# A minibinder against a DUF2795 domain-containing protein

Target, DUF2795 domain-containing protein: MAKVNPIDVQKYLKGIDYPVNKEDLIKHAEKNGADETLKSLLQELPGDNFEKPTDVNKAIGQVE

Starting binder: SPFSEAQIASIIGKVADALKAKGVSVKDVEELRPVIRLNIENFIENSGITDEEELIAKAIDKAAEDAKVYAETPEEDKAELMKAVEEIGKKMQ

Predicted structure:
């Protein structure tokens, strides 16, 4: 199974406004061209709300 | 894996050299080495690439894209970004 590349996540979240919940995070990534594999990985992030970009990066590092 | 650890290390070096040739700073190239490895492992696992030259070419294209995003990342955010890369890399071992 592919592992998420955190730089890809930042690419697909370009232009997003914080704070943001997980649902809207994923909608934004999809709008920017994220495929189903990346969207599925984002569903697995710990936490449902993100105050700033580094909260997302921290969550990515915690995915099992 | 169709590639030994020595082959993967060699490919990473070639990708790093190619980034330098494209004008990516030595500092950024060295910081991005774990990302280069992550991309290579993903290509092997998910795309089934067994040809070394094809793997290098795809890894260079991806690394160049990642380098552009990395250069645009605020400096204060880079540490947590690269920490996430390292954590994911541990899980691939």
């Amino acid at each position: 199974m592919a592992k998420v590349n955190p730089i890809d996540v930042q690419k697909y979240l370009k232009g997003i406004d914080y704070p943001v919940n997980k649902e809207d995070l994923i909608k934004h990534a999809e709008k920017n061209g994220a495929d189903e594999t990346l969207k599925s990985l984002l569903q697995e992030l710990p936490g449902d709300n993100f105050e700033k970009p580094t909260d997302v990066n921290k969550a990515i590092g915690q995915v099992e | 894996s169709p590639f030994s650890e020595a082959q993967i290390a060699s490919i990473i070096g070639k990708v790093a050299d190619a980034l330098k040739a494209k004008g990516v700073s030595v500092k950024d190239v060295e910081e991005l080495r774990p990302v280069i490895r992550l991309n290579i492992e993903n290509f092997i696992e998910n795309s089934g690439i067994t040809d070394e030259e094809e793997l290098i070419a795809k890894a260079i294209d991806k690394a160049a894209e990642d380098a552009k995003v990395y250069a645009e990342t605020p400096e204060e955010d880079k540490a947590e970004l690269m920490k996430a890369v390292e954590e994911i890399g541990k899980k691939m071992q």

All structures and effects on binding described here are computed predictions, not measurements.

## The target's N-terminal region

Trial 1 makes the binder changes L38→S, D66→N and K91→L. L38 rests against target N5, D66 hydrogen-bonds to N5 beside target I7 and D8, and K91 hydrogen-bonds to the target backbone at G61 and V63. The combination is predicted to be very harmful. N66 bonds to D8 instead of N5, S38 makes no lasting contact, and L91 loses both backbone bonds. These losses probably outweigh any relief of repulsion from D8.

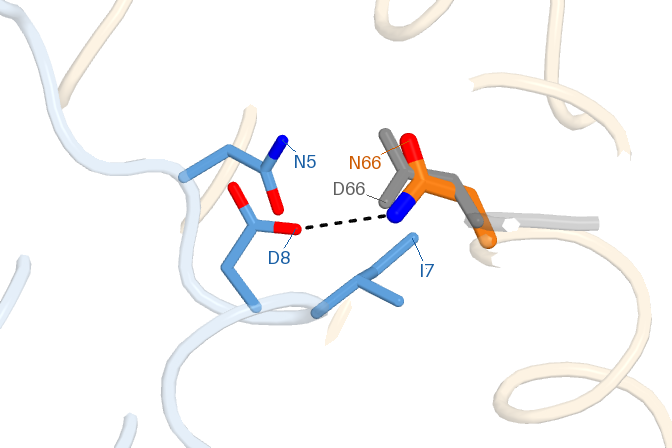
D66→N beside target N5, I7 and D8, with the old side chain gray, the new one orange and target residues blue. In every panel, a dashed line is a polar contact in that particular model; the discussion ignores those that don't recur across predictions.

Trial 2 tries N42→G and E87→D. N42 hydrogen-bonds to the backbone of target K3, and E87 lies against target G61. The pair is predicted to be harmful. D87 still reaches G61, but G42 loses the bond, and glycine may also loosen the binder's helix 2.

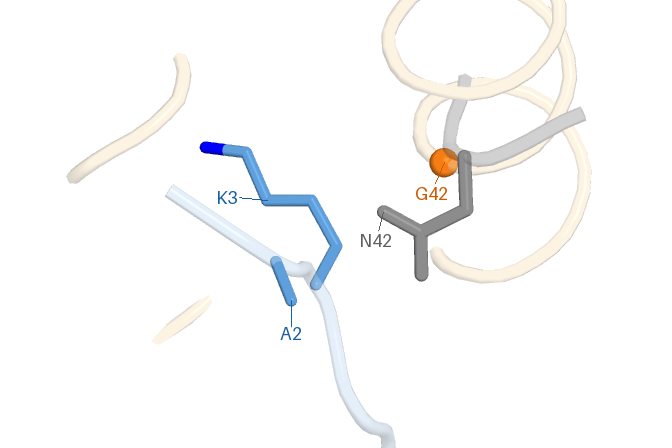
N42→G beside target A2 and K3.

Trial 3 introduces A21→E, A64→V and T73→I, at positions with no consistent target contact. This is predicted to be helpful, and the design becomes the parent sequence for further changes. From its loop, I73 now leans on target Q10, a plausible source of the gain, although the change is not tested alone.

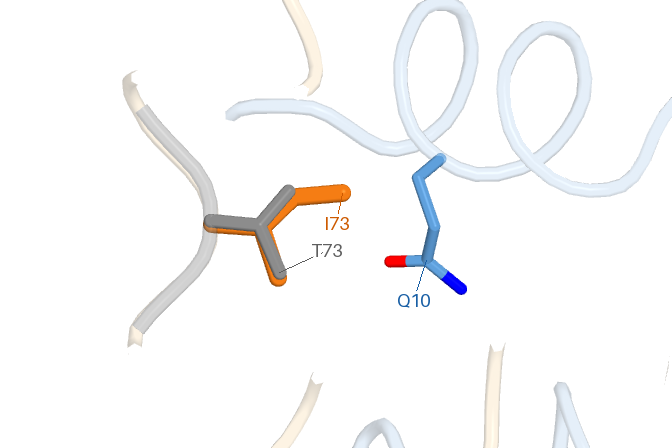
T73→I beside target Q10.

## Binder helix 3 and target D8, K11 and K14

Trial 4 combines E45→K, V64→A and E65→D. Of these, only E65 steadily touches the target, lying along K11 in a salt bridge. The set is predicted to be harmless but no gain, so the parent sequence stays. D65 keeps the bridge, suggesting that a shorter acid suffices, and V64 appears dispensable.

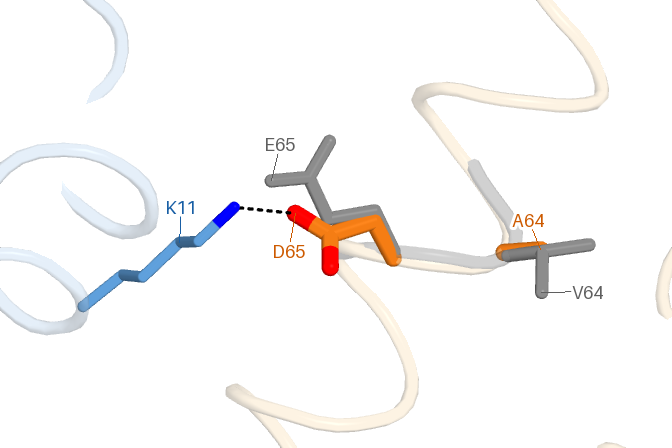
E65→D and V64→A, with target K11.

Trial 5 makes N39→R, V69→E and M92→Q. N39 hydrogen-bonds to target N5, V69 covers target I7 and K11, and M92 meets target K3. The predicted effect is harmful. R39 and E69 form salt bridges to target D8 and K14, but the binder loses the bridges from K62 and E65, both hydrogen bonds to N5, and position 92's contact. The new charge pairs seem to cost a better network.

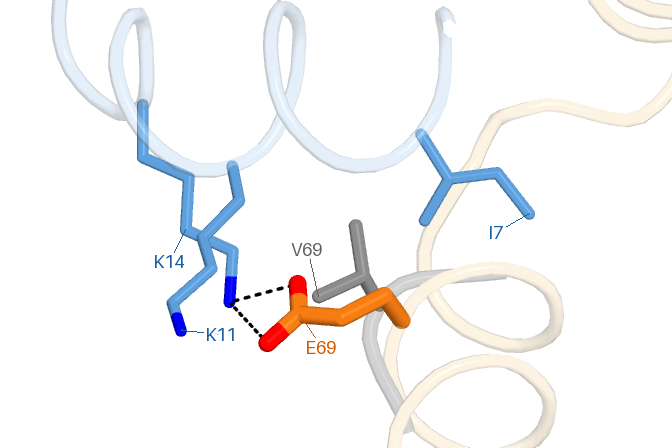
V69→E among target I7, K11 and K14.

Trial 6 joins V69→E with L38→F and K91→Y. In this parent sequence L38 touches target K3 and N5, while V69 and K91 keep the contacts described above. Together they are predicted to be harmful. F38 adds target V4 and E69 again pairs with target K14, but Y91 loses the backbone bonds. That loss, or a charge beside the target's hydrophobic I7, could be responsible.

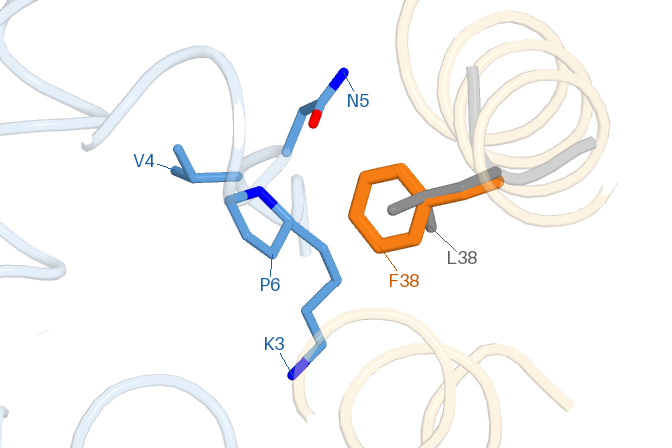
L38→F beside target K3, V4, N5 and P6.

In trial 7, K62→R and E65→Y replace the salt-bridge partners of target D8 and K11, respectively. This is predicted to be strongly harmful. R62 preserves its bridge, whereas Y65 offers K11 only packing and a hydrogen bond, which points to the missing negative charge.

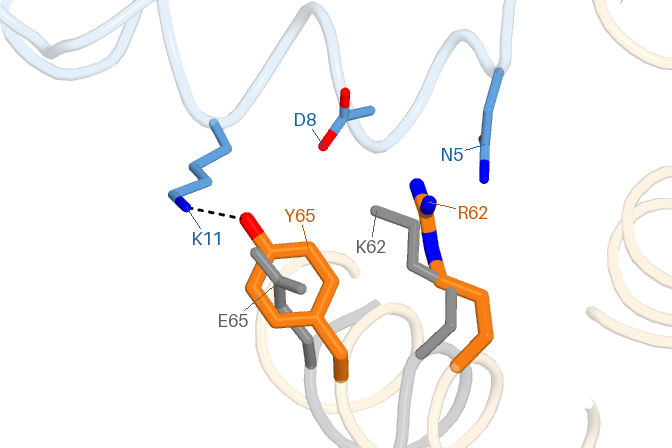
E65→Y and K62→R, with target N5, D8 and K11.

Trial 8 tries D66→L and E72→D. D66 bonds to target N5 next to I7 and D8, and E72 pairs with target K14. The predicted result is very harmful. D72 keeps its salt bridge, and L66 sits against I7 and D8 but cannot bond to N5. As in trial 1, that bond appears to be worth having two acids close together.

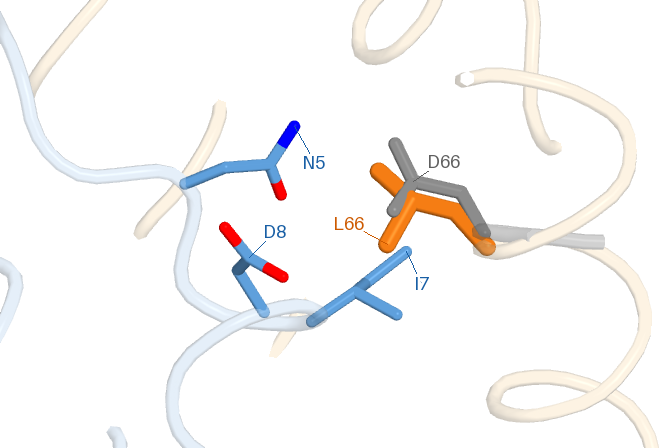
D66→L beside target N5, I7 and D8.

Trial 9 pairs E65→Y with M92→Q, replacing partners of target K11 and K3. The changes are predicted to be highly harmful. Y65 touches K11 without a salt bridge, and Q92 lets go of K3. Both designs with Y65 fare badly, strengthening the case for an acid here, though neither isolates it.

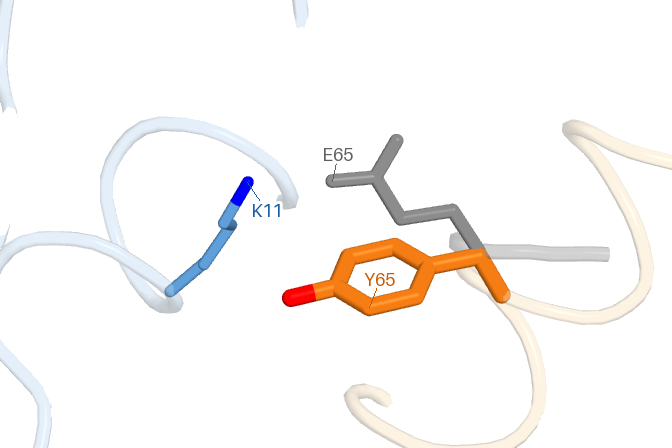
E65→Y beside target K11.

## Binder helix 4 and the loop before it

Trial 10 makes E87→K and G89→N. E87 lies against target G61, while G89 has no regular partner. The pair is predicted to be helpful, and both enter the parent sequence. K87 still meets G61 and N89 stays off the target, while binder E45 and L81 pick up target M1 and P6. Lysine may suit the C-terminal end of the target helix, or replacing glycine may steady helix 4. The contacts do not settle it.

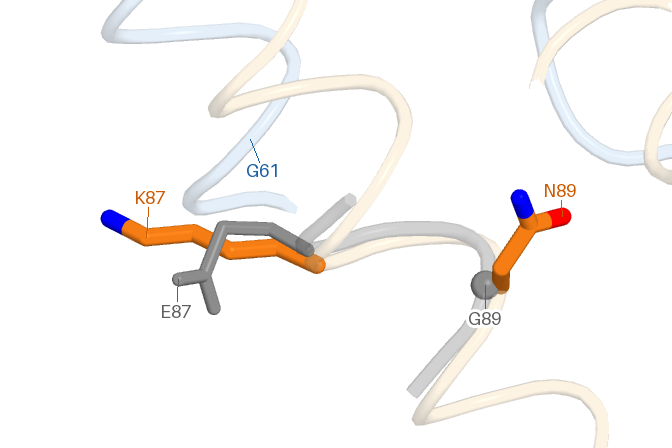
E87→K and G89→N, with target G61.

Trial 11 tests E45→K and M92→F, where the old residues touch target M1 and K3. The predicted effect is neutral, and neither is kept. K45 leaves M1, while F92 holds on to K3, suggesting that another large hydrophobic side chain can serve.

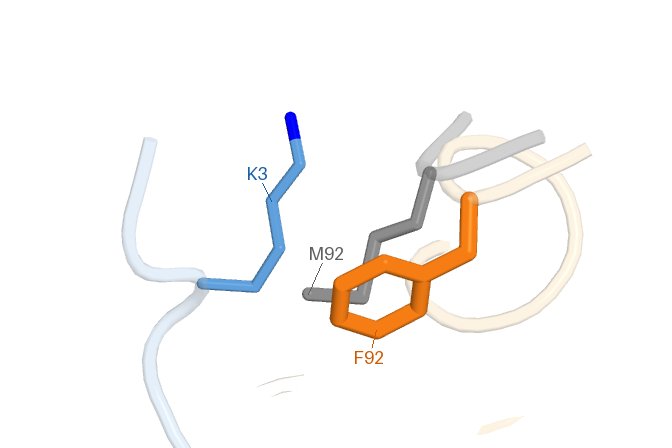
M92→F beside target K3.

Trial 12 makes V35→L in helix 2 and I73→A in the loop. V35 contacts target I7, and I73 contacts target Q10. This is predicted to be severely harmful. L35 still meets I7, but A73 hardly reaches Q10. That fits a useful role for I73, though leucine may also sit poorly at 35.

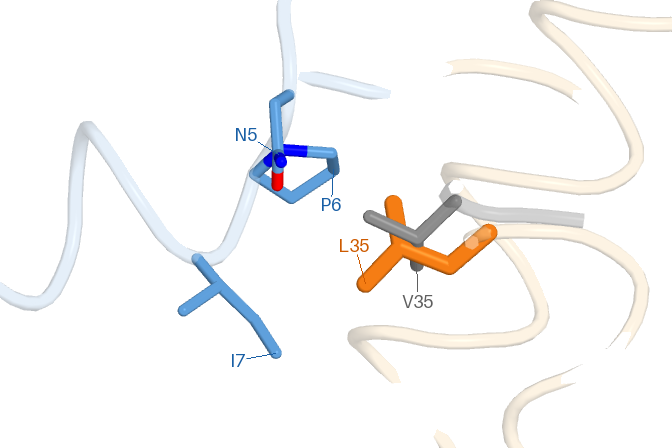
V35→L beside target N5, P6 and I7.

Trial 13 combines N46→Y, D77→G and A84→L. N46 touches target A2, D77 touches target T54, and A84 grazes target P6, N57, I60 and G61. The set is predicted to be harmful. Y46 adds target M1, and L84 presses on P6, N57 and I60, but G77 loses T54 and binder E80 comes away from target T54, N57 and K58. Bulk at 84 or flexibility at 77 may unseat this part of helix 4.

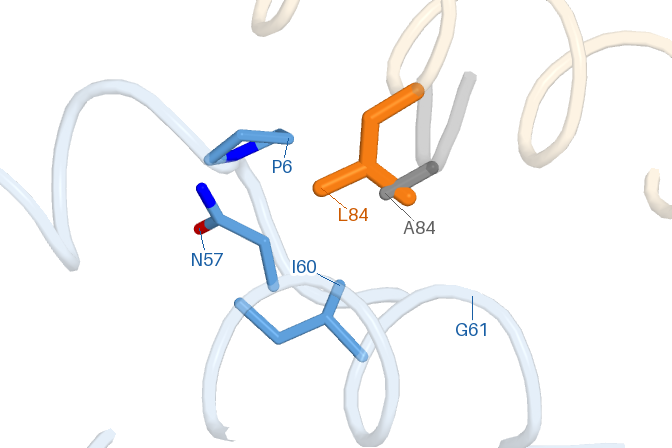
A84→L among target P6, N57, I60 and G61.

Trial 14 introduces L81→F and I88→K. L81 lies on target P6, I7 and N57, and I88 on target K3, V4 and P6. A very harmful effect is predicted. F81 reaches target Q10 as binder I73 loses it, and K88 trades K3 and P6 for backbone bonds to target I60 and V63. The new bonds probably cannot repay the disturbed hydrophobic packing.

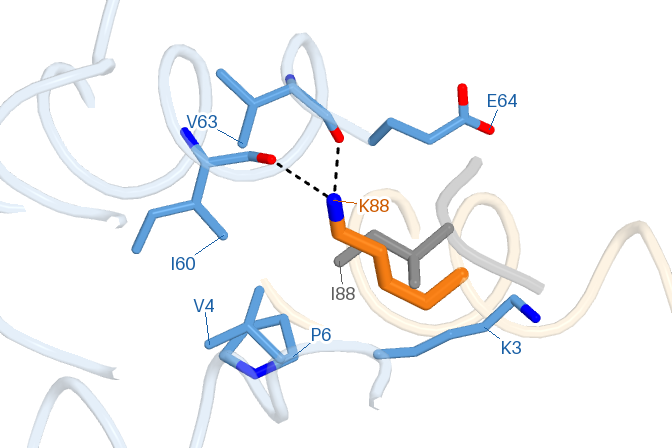
I88→K among target K3, V4, P6, I60, V63 and E64.

## The rim and the patch around target P6

In trial 15, E45→R and E72→K reverse two charges. E45 touches target M1, and E72 bridges to target K14. The pair is predicted to be harmless, without benefit, and is not kept. R45 only brushes M1 and K72 faces a like charge, so these rim contacts seem to matter little.

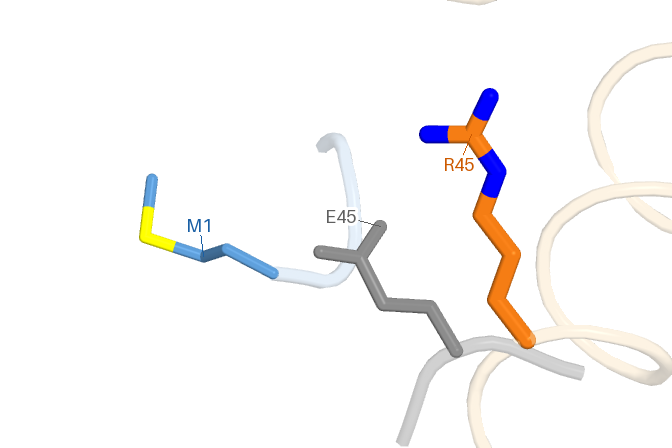
E45→R beside target M1.

Trial 16 makes R33→K, A71→P and K78→R, at positions lacking stable target contacts. Predicted binding is essentially unchanged, and the parent sequence stands. The new residues also stay off the target. Proline is perhaps tolerated because it falls near the end of helix 3.

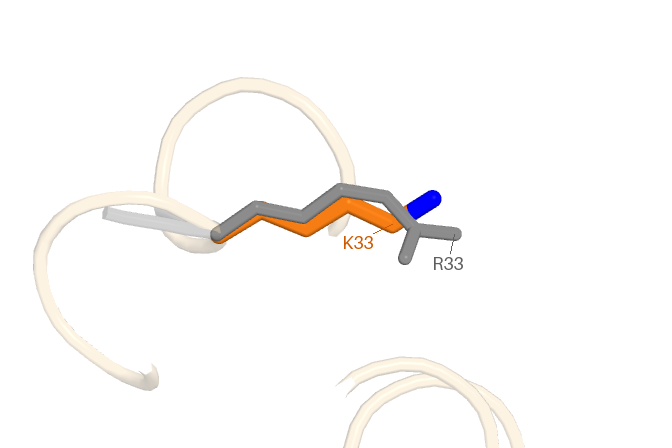
R33→K, with no target residue near enough to draw.

Trial 17 tries E45→L and I88→V. E45 meets target M1, and I88 spans target K3, V4 and P6. The changes are predicted to be neutral and are not carried forward. L45 skims M1 and V88 retains only K3, but binder A84 closes on target P6 and N57, possibly compensating.

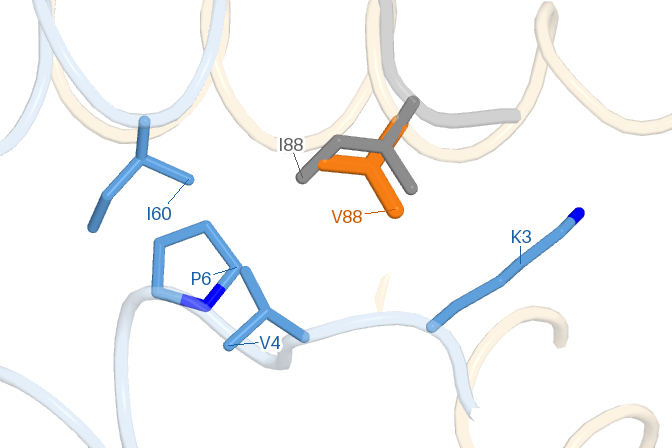
I88→V beside target K3, V4, P6 and I60.

Trial 18 combines N46→M, L81→F and A84→L. N46 touches target A2, L81 covers target P6, I7 and N57, and A84 lightly meets the patch around P6. The result is predicted to be harmful. M46 adds target T37 and L84 fills in against target P6, N57 and I60, but F81 loses N57, and binder D77 and E80 both release target T54. The echo of trial 13 suggests that L84 props helix 4 away.

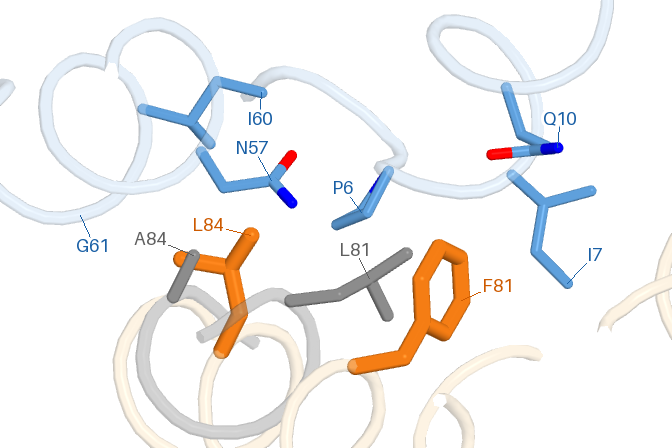
L81→F and A84→L among target P6, I7, Q10, N57, I60 and G61.

## The whole interface

The best design comes from trial 10. It carries A21→E, A64→V, T73→I, E87→K and G89→N, which together are predicted to be very helpful relative to the start.

Final binder: SPFSEAQIASIIGKVADALKEKGVSVKDVEELRPVIRLNIENFIENSGITDEEELIAKAIDKAVEDAKVYAEIPEEDKAELMKAVEKINKKMQ

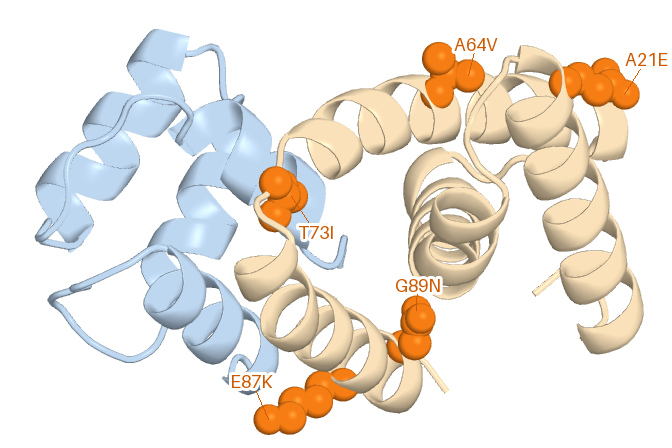
The final complex, with the target pale blue, the binder pale orange and side chains that differ from the start as orange spheres.

The predictions favor a binder that covers target P6 and I7 with hydrophobic side chains (V35, V69, Y70, L81, V85 and I88) and reaches target Q10 with I73. Around this core they favor hydrogen bonds from N39 and D66 to target N5, bonds from N42 and K91 to the target backbone, an acid at 65 for target K11, and a base at 62 for target D8. K87 and N89 are favored as a pair, while binder positions 45 and 72 tolerate even charge reversal.

Because the changes come in groups, advice on single positions is inferred. The predictions argue against tyrosine at 65, replacing D66, a charge at 69 or 88, and extra bulk at 81 or 84. Added contacts tend not to pay when they displace the existing network.